Researcher: The target is protein GrpE from a Planctomycetota bacterium: MPTPEPKPAPENEPQDAAQDQDQSNAPEADASAEDMVISAAEFAALKREAAEWKERCARSQAEFDNVRKRLRKEADEAGTRGVVRFVKPILGELDNLGRALASANPESFALFAQGVSMIQTSLQSVLANAGIETIPCEGLFDPAVHEAIAEQDSDLPRGTIVQVHRAGYRLKEQLVRAAQVVVSKGAEKPAG

The starting design is an 88-residue minibinder: GSIAEIKRRLQRARSREEILRILRELIRVLIRMFERIEDIIEREIRRLRGDPGNSEKYREDVENYNIIRRVIRLLRDIIDILDRIIRS

A model of the two together, with the target as the first chain:
Amino acid sequence: MPTPEPKPAPENEPQDAAQDQDQSNAPEADASAEDMVISAAEFAALKREAAEWKERCARSQAEFDNVRKRLRKEADEAGTRGVVRFVKPILGELDNLGRALASANPESFALFAQGVSMIQTSLQSVLANAGIETIPCEGLFDPAVHEAIAEQDSDLPRGTIVQVHRAGYRLKEQLVRAAQVVVSKGAEKPAG
Amino acid sequence: GSIAEIKRRLQRARSREEILRILRELIRVLIRMFERIEDIIEREIRRLRGDPGNSEKYREDVENYNIIRRVIRLLRDIIDILDRIIRS
């Protein structure tokens, strides 16, 4: 099929050439067509071929559009199932927090706070079981997993983490978010 | 109530972006409810401050206040983690 498809891949319905002022109210409607010496049968055949070609182009375009939509939907659905499986255990613990809130008693927050603390621990376990772990912040700053947001005088050696401003996380071995930390300047310059 | 409606919407979600939007909404509702409790405890802490007859209650309220703040922080961290995972 020596189709226009391989050819017109790109670009140029541009002209619609139409733009050239399409002053094509030219005299073709006059009698100038007879100068071309084309029989009515040949002209009719040409018109049929053009119509068939246009219809074939439209069908091909629609078929490509349907295939693209189907492939996109299948990829989206698979991605959605993976996310739903990941979110469900988290939702379970969020539901537990909602139940704790519904049973809160303003006159005795100790039992409420204890329950909330237990649910917080369980939620951290759910995250860990899904492969999400906090970034350790003990010891020296490691630029691979930490972001230093400030420095502070302290008794600890220079470059030691002295405070965690914001927790960091990784999914299995891939960094999701660096921990934001404050690092020590050291206690003082040694010779003053 | 409102949390139950959000859970039902999550079961019907059809895209990763829709799941994230619904879950963020649920978490933000929880954060607001915990913030109200945080405010109540904070006011009680101020009322008990410096009252020797209530020093045990004061310490208990401070401890509970800190627990509530940690949960709020964890909930905000979960939103950020989900945003980064779902967009990847």

Modeller: The structures and every effect on binding are computed from predictions of the interface, not measured.

Researcher: What does I to L at position 19, in the binder's first helix, do?

Modeller: Predicted affinity falls, so the starting design remains our reference for comparison. I19 rests against the target's V83, whereas L19 only grazes L71, V83 and V84. Leucine branches farther from the backbone, which may give a looser fit here.

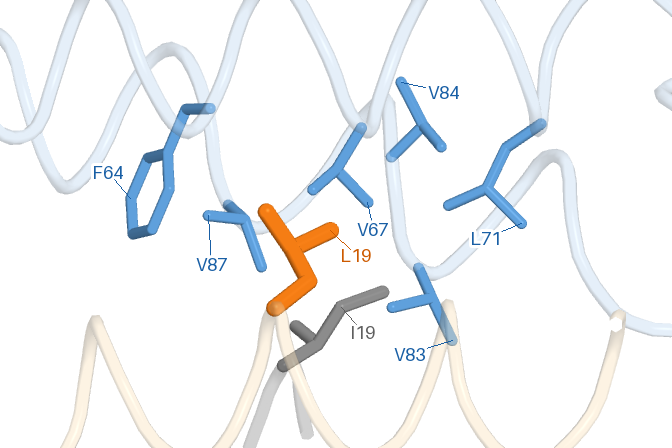
I to L at position 19 near target L71, V83 and V84, with the old binder laid onto the new pose, the old side chain gray, the new one orange and target residues blue. Only one of the repeated predictions is pictured each time, with dashes for its possible hydrogen bonds; the text follows the consensus of the predictions, so the two can differ.

Researcher: And D to E at position 77, in the second helix?

Modeller: That is a far poorer predicted binder. D77 lies against the target's Y169, hydrogen-bonds to it and forms a salt bridge with R177. With E77, the binder cannot be placed reliably. The charge is unchanged, so the extra length probably disturbs that arrangement.

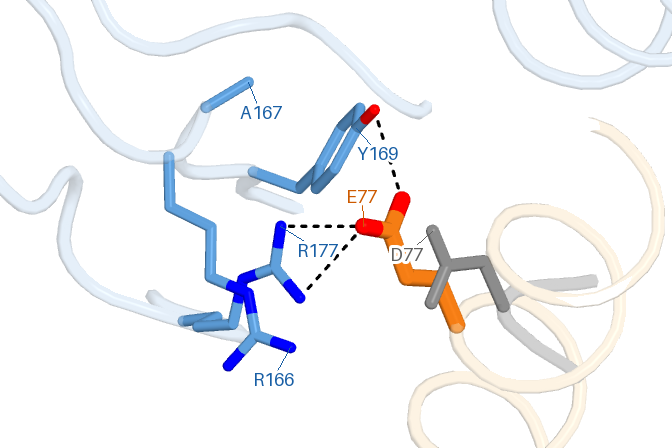
D to E at position 77, beside target Y169 and R177.

Researcher: The next round pairs Q to D at position 11 with R to Q at position 36.

Modeller: Predicted affinity rises, and this becomes the reference. Neither first-helix position had a consistent partner before. D11 now forms a salt bridge with the target's K88, while Q36 remains free. Elsewhere, binder I3 gains contact with target D95, and binder I85 with I132 and V176. The new charge pair may help, but neither replacement is tested alone.

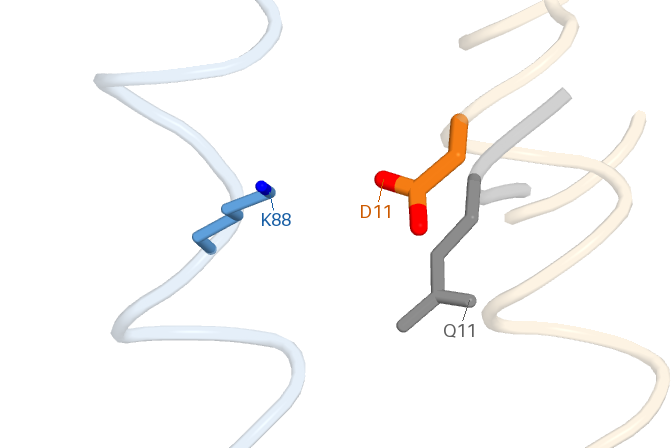
Q to D at position 11, with target K88.

Researcher: What about D to E at position 80 with I to M at position 81?

Modeller: Predicted affinity falls sharply. On the reference's second helix, D80 pairs with the target's R177, and I81 nestles against I132, Y169 and V176. The variant has no dependable bound arrangement. Longer, more flexible side chains may suit this patch badly, though either replacement could be responsible.

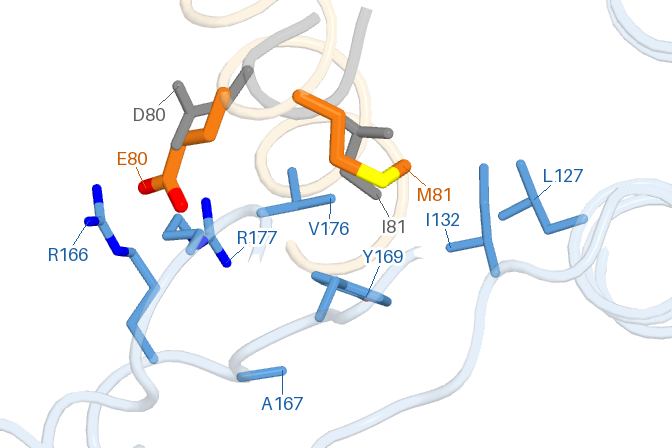
D to E at position 80 and I to M at position 81, laid onto the earlier pose near target I132, Y169, V176 and R177.

Researcher: How does I to E at position 67 fare?

Modeller: It makes a much poorer predicted binder. I67, on the second helix, covers the target's small A113 and S117 side chains, and with glutamate no convincing complex emerges. The likely cost is burying a charge where neither neighbour can balance it.

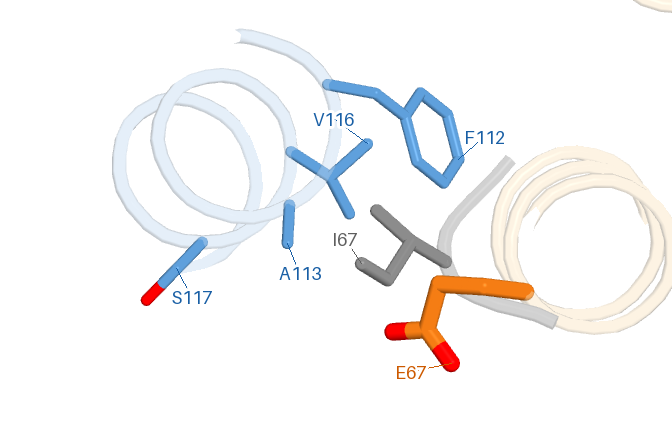
I to E at position 67, near target A113 and S117.

Researcher: Then I to V at position 78, together with I to H at position 81?

Modeller: There is a large fall in predicted affinity, and the binder's placement becomes uncertain. In the reference, I78 meets the target's L123 and L127, while I81 meets I132, Y169 and V176. Valine is shorter and histidine more polar, so either could weaken this hydrophobic stretch.

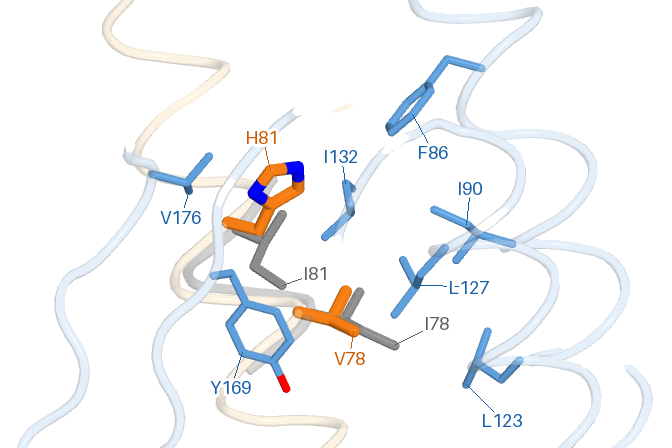
I to V at position 78 and I to H at position 81, laid onto the earlier pose near target L123, L127, I132 and Y169.

Researcher: What happens with R to F at position 84?

Modeller: It is a better predicted binder and becomes the reference. R84, near the end of the second helix, touched the target's V176 and R177 and hydrogen-bonded to the V176 backbone, but sat close to the positive R166. F84 lies against Q174, L175 and V176. Relief of repulsion and a broad nonpolar ring plausibly outweigh the lost hydrogen bond.

The binder also shifts. Its L20, L23 and L26 gain contact with target F86, I90 and F64, respectively. Meanwhile, binder I3 leaves D95, I19 leaves V84, and D11 loses its salt bridge with K88.

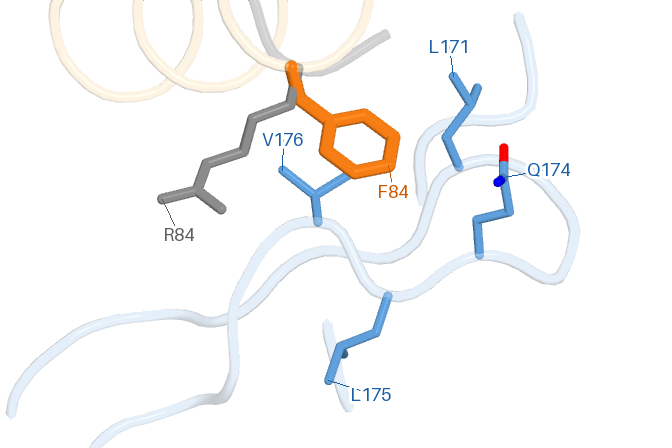
R to F at position 84 near target Q174, L175 and V176, with the old binder laid onto the new pose.

Researcher: What does I to L at position 19 do on this reference?

Modeller: Predicted affinity is about level, so I19 stays. Isoleucine contacts the target's V83, while leucine, with a shift of the binder, also reaches E74, A75 and A78. More contacts need not mean a gain. This replacement was unfavorable earlier, so its effect seems to depend on the surrounding pose.

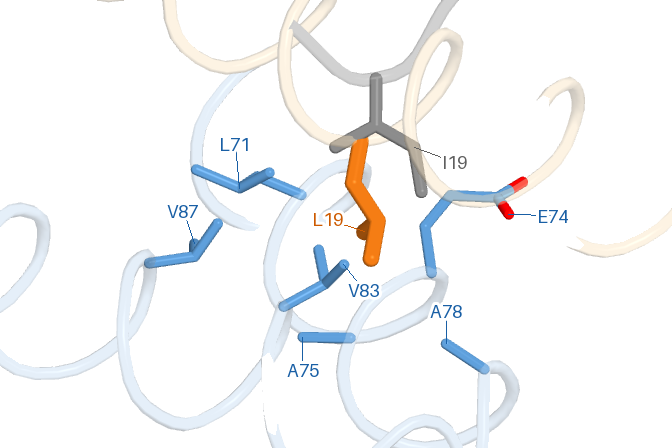
I to L at position 19, among target E74, A75, A78 and V83.

Researcher: Next come I to N at position 6 and N to S at position 64.

Modeller: Predicted affinity rises, and both replacements join the reference. Position 6, in the first helix, has no lasting target contact either way. In the second helix, N64 touched the target's F109 and A113, whereas S64 touches only F109. Binder I19 also gains target V87. These contacts do not clearly explain the gain or say which replacement matters.

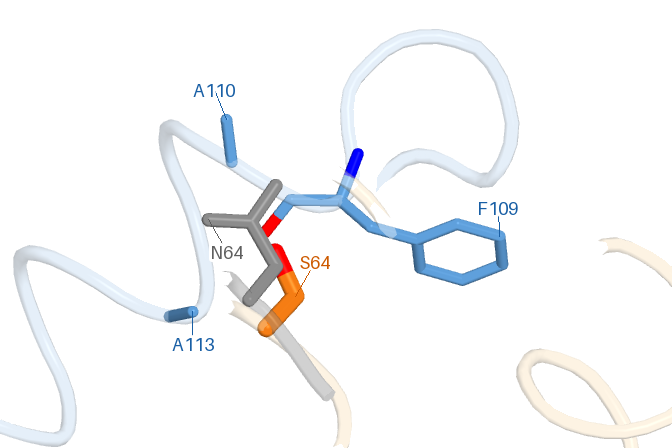
N to S at position 64, near target F109, A110 and A113.

Researcher: And L to F at position 26?

Modeller: The result is a poorer predicted binder. L26, in the first helix, fits among the target's F64, V67, R68 and L94, whereas F26 meets L91, L94 and D95. The binder moves: its L23 trades target I90 for L94, its V71 gains L97, and its L20 loses F86. The ring may be too bulky for leucine's place.

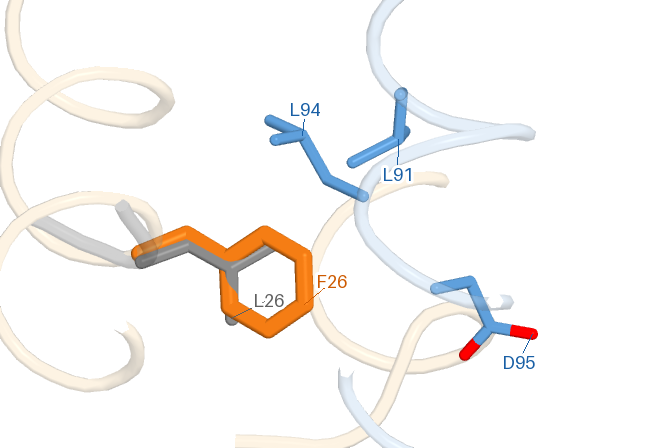
L to F at position 26 near target L91, L94 and D95, with the old binder laid onto the new pose.

Researcher: How about I to L at position 85?

Modeller: Predicted affinity hardly moves, and the reference keeps I85. At the end of the second helix, isoleucine touches the target's F86 and L171, while leucine retains only F86. The L171 contact appears dispensable in this exchange.

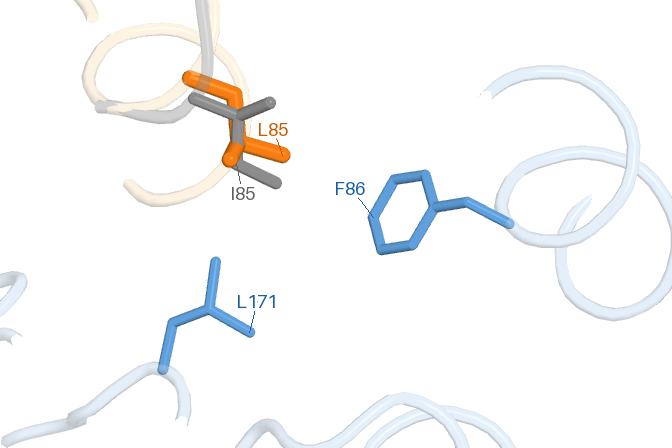
I to L at position 85, beside target F86 and L171.

Researcher: What comes of I to A at position 22?

Modeller: It is about as good a predicted binder, and is not carried forward. I22, on the first helix, leans on the target's L71 and E74, while alanine makes no persistent contact. That suggests these interactions add little overall.

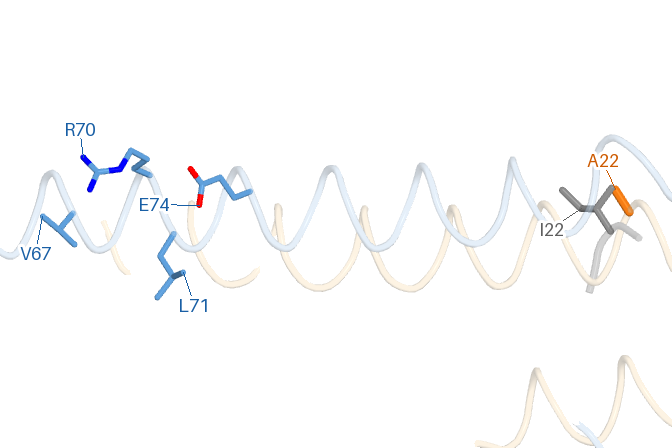
I to A at position 22, near target L71 and E74.

Researcher: This round combines L to V at position 74 with F to R at position 84.

Modeller: Predicted affinity falls steeply, and no trustworthy pose remains. In the reference, L74 on the second helix sits against the target's L123 and Q124, and F84 against Q174, L175 and V176. Earlier designs held a pose with R84, which casts suspicion on the shorter valine, but its effect is not isolated.

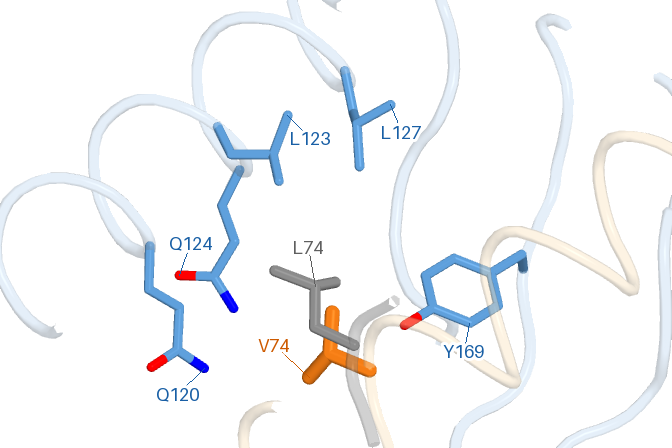
L to V at position 74, laid onto the earlier pose near target L123 and Q124.

Researcher: And R to K at position 43 with R to V at position 47?

Modeller: Predicted affinity is essentially unchanged, so the reference stands. Lysine preserves the salt bridge from position 43 to the target's E49, and position 47, also in the first helix, has no regular partner in either form. That probably explains the even result.

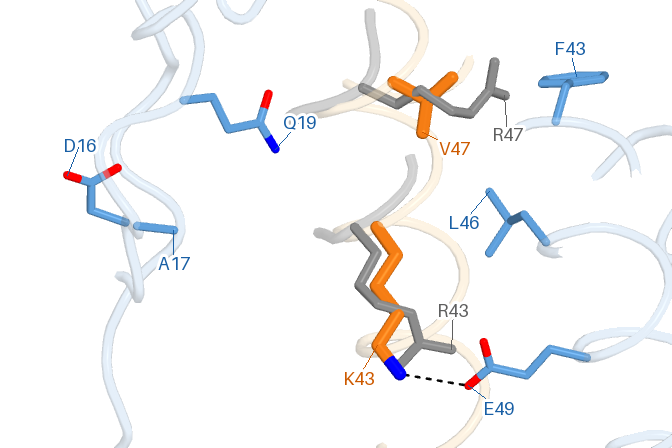
R to K at position 43 and R to V at position 47, with target F43, L46 and E49.

Researcher: What about I to S at position 22 with D to L at position 77?

Modeller: Together they make a poorer predicted binder. S22 keeps contact with the target's L71 and hydrogen-bonds to E74, which isoleucine simply touched. L77 still meets target Y169 but loses the hydrogen bond to it and the salt bridge with R177. Binder L20, L75 and I81 also lose F86, L97 and Y169, respectively. Since position 22 tolerated alanine, the loss of aspartate's polar interactions is the likelier cause.

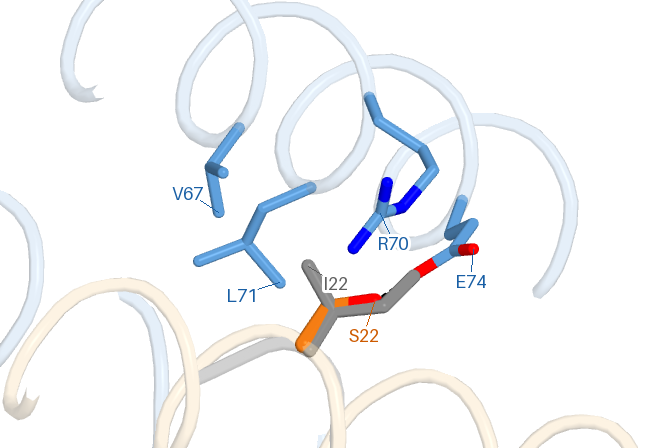
I to S at position 22, beside target L71 and E74.

Researcher: How does R to E at position 32 turn out?

Modeller: Predicted affinity holds roughly steady, and R32 stays. This first-helix arginine forms a salt bridge with the target's E63, whereas glutamate finds no stable partner. Binder V71 gains target L97. Either the bridge is worth little or that gain may offset it.

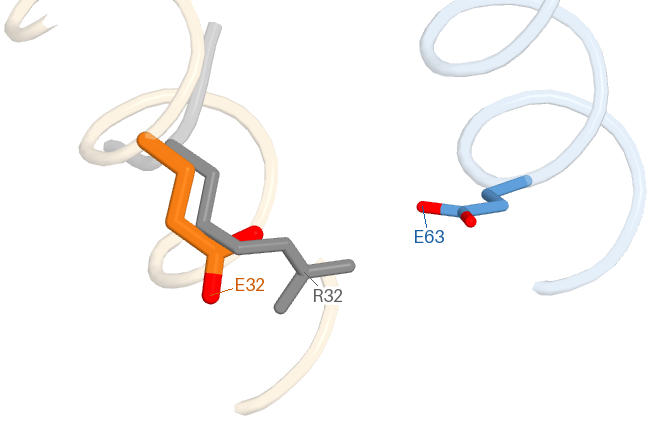
R to E at position 32, with target E63.

Researcher: And E to Y at position 60 with D to Y at position 80?

Modeller: Predicted affinity falls, so neither is kept. On the second helix, E60 only brushes the target's A110, and Y60 has no settled contact. Y80 lies against target V176 and R177 but gives up aspartate's salt bridges with R166 and R177. The binder shifts, and its L20, L23 and I85 lose F86, I90 and L171, respectively. Losing the charge at position 80 is a plausible cause, though it is not tested alone.

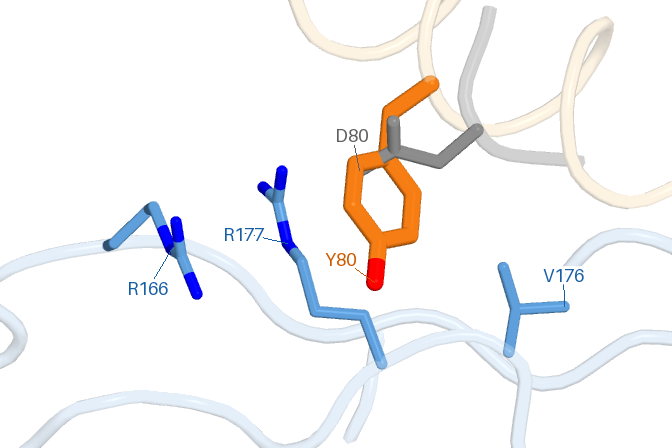
D to Y at position 80, near target R166, V176 and R177.

Researcher: Which design is best overall?

Modeller: The reference carrying N6, D11, Q36, S64 and F84, a far better predicted binder than the start: GSIAENKRRLDRARSREEILRILRELIRVLIRMFEQIEDIIEREIRRLRGDPGNSEKYREDVESYNIIRRVIRLLRDIIDILDFIIRS

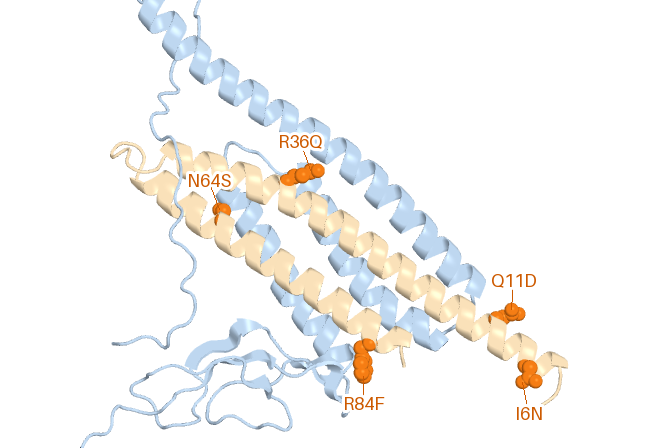
The whole final complex, with the target pale blue, the binder pale orange and side chains that differ from the start as orange spheres.

Researcher: What does this target want from a binder?

Modeller: The predictions favor a long hydrophobic face across both helices. On the first, binder L23, L26, L30, F34 and I37 cover a surface that includes target F64, I90, L94, L101 and F112. Of those binder positions, only 26 is varied, and leucine does better than phenylalanine. On the second, the predictions favor nonpolar I67 over target A113 and S117, and aromatic F84 against Q174, L175 and V176. They also support keeping binder L74, I78 and I81 against the target's L123, L127 and I132, though that evidence comes from paired replacements.

Beside this face, they favor aspartates at binder positions 77 and 80, facing the target's Y169, R166 and R177. Length seems to matter as well as charge, most clearly at 77. Binder positions 22, 32, 43, 47 and 85 tolerate at least some change. The predictions argue against lengthening or neutralizing those aspartates, putting charged or polar groups into the second helix's hydrophobic contacts, and placing a positive side chain near the target's R166.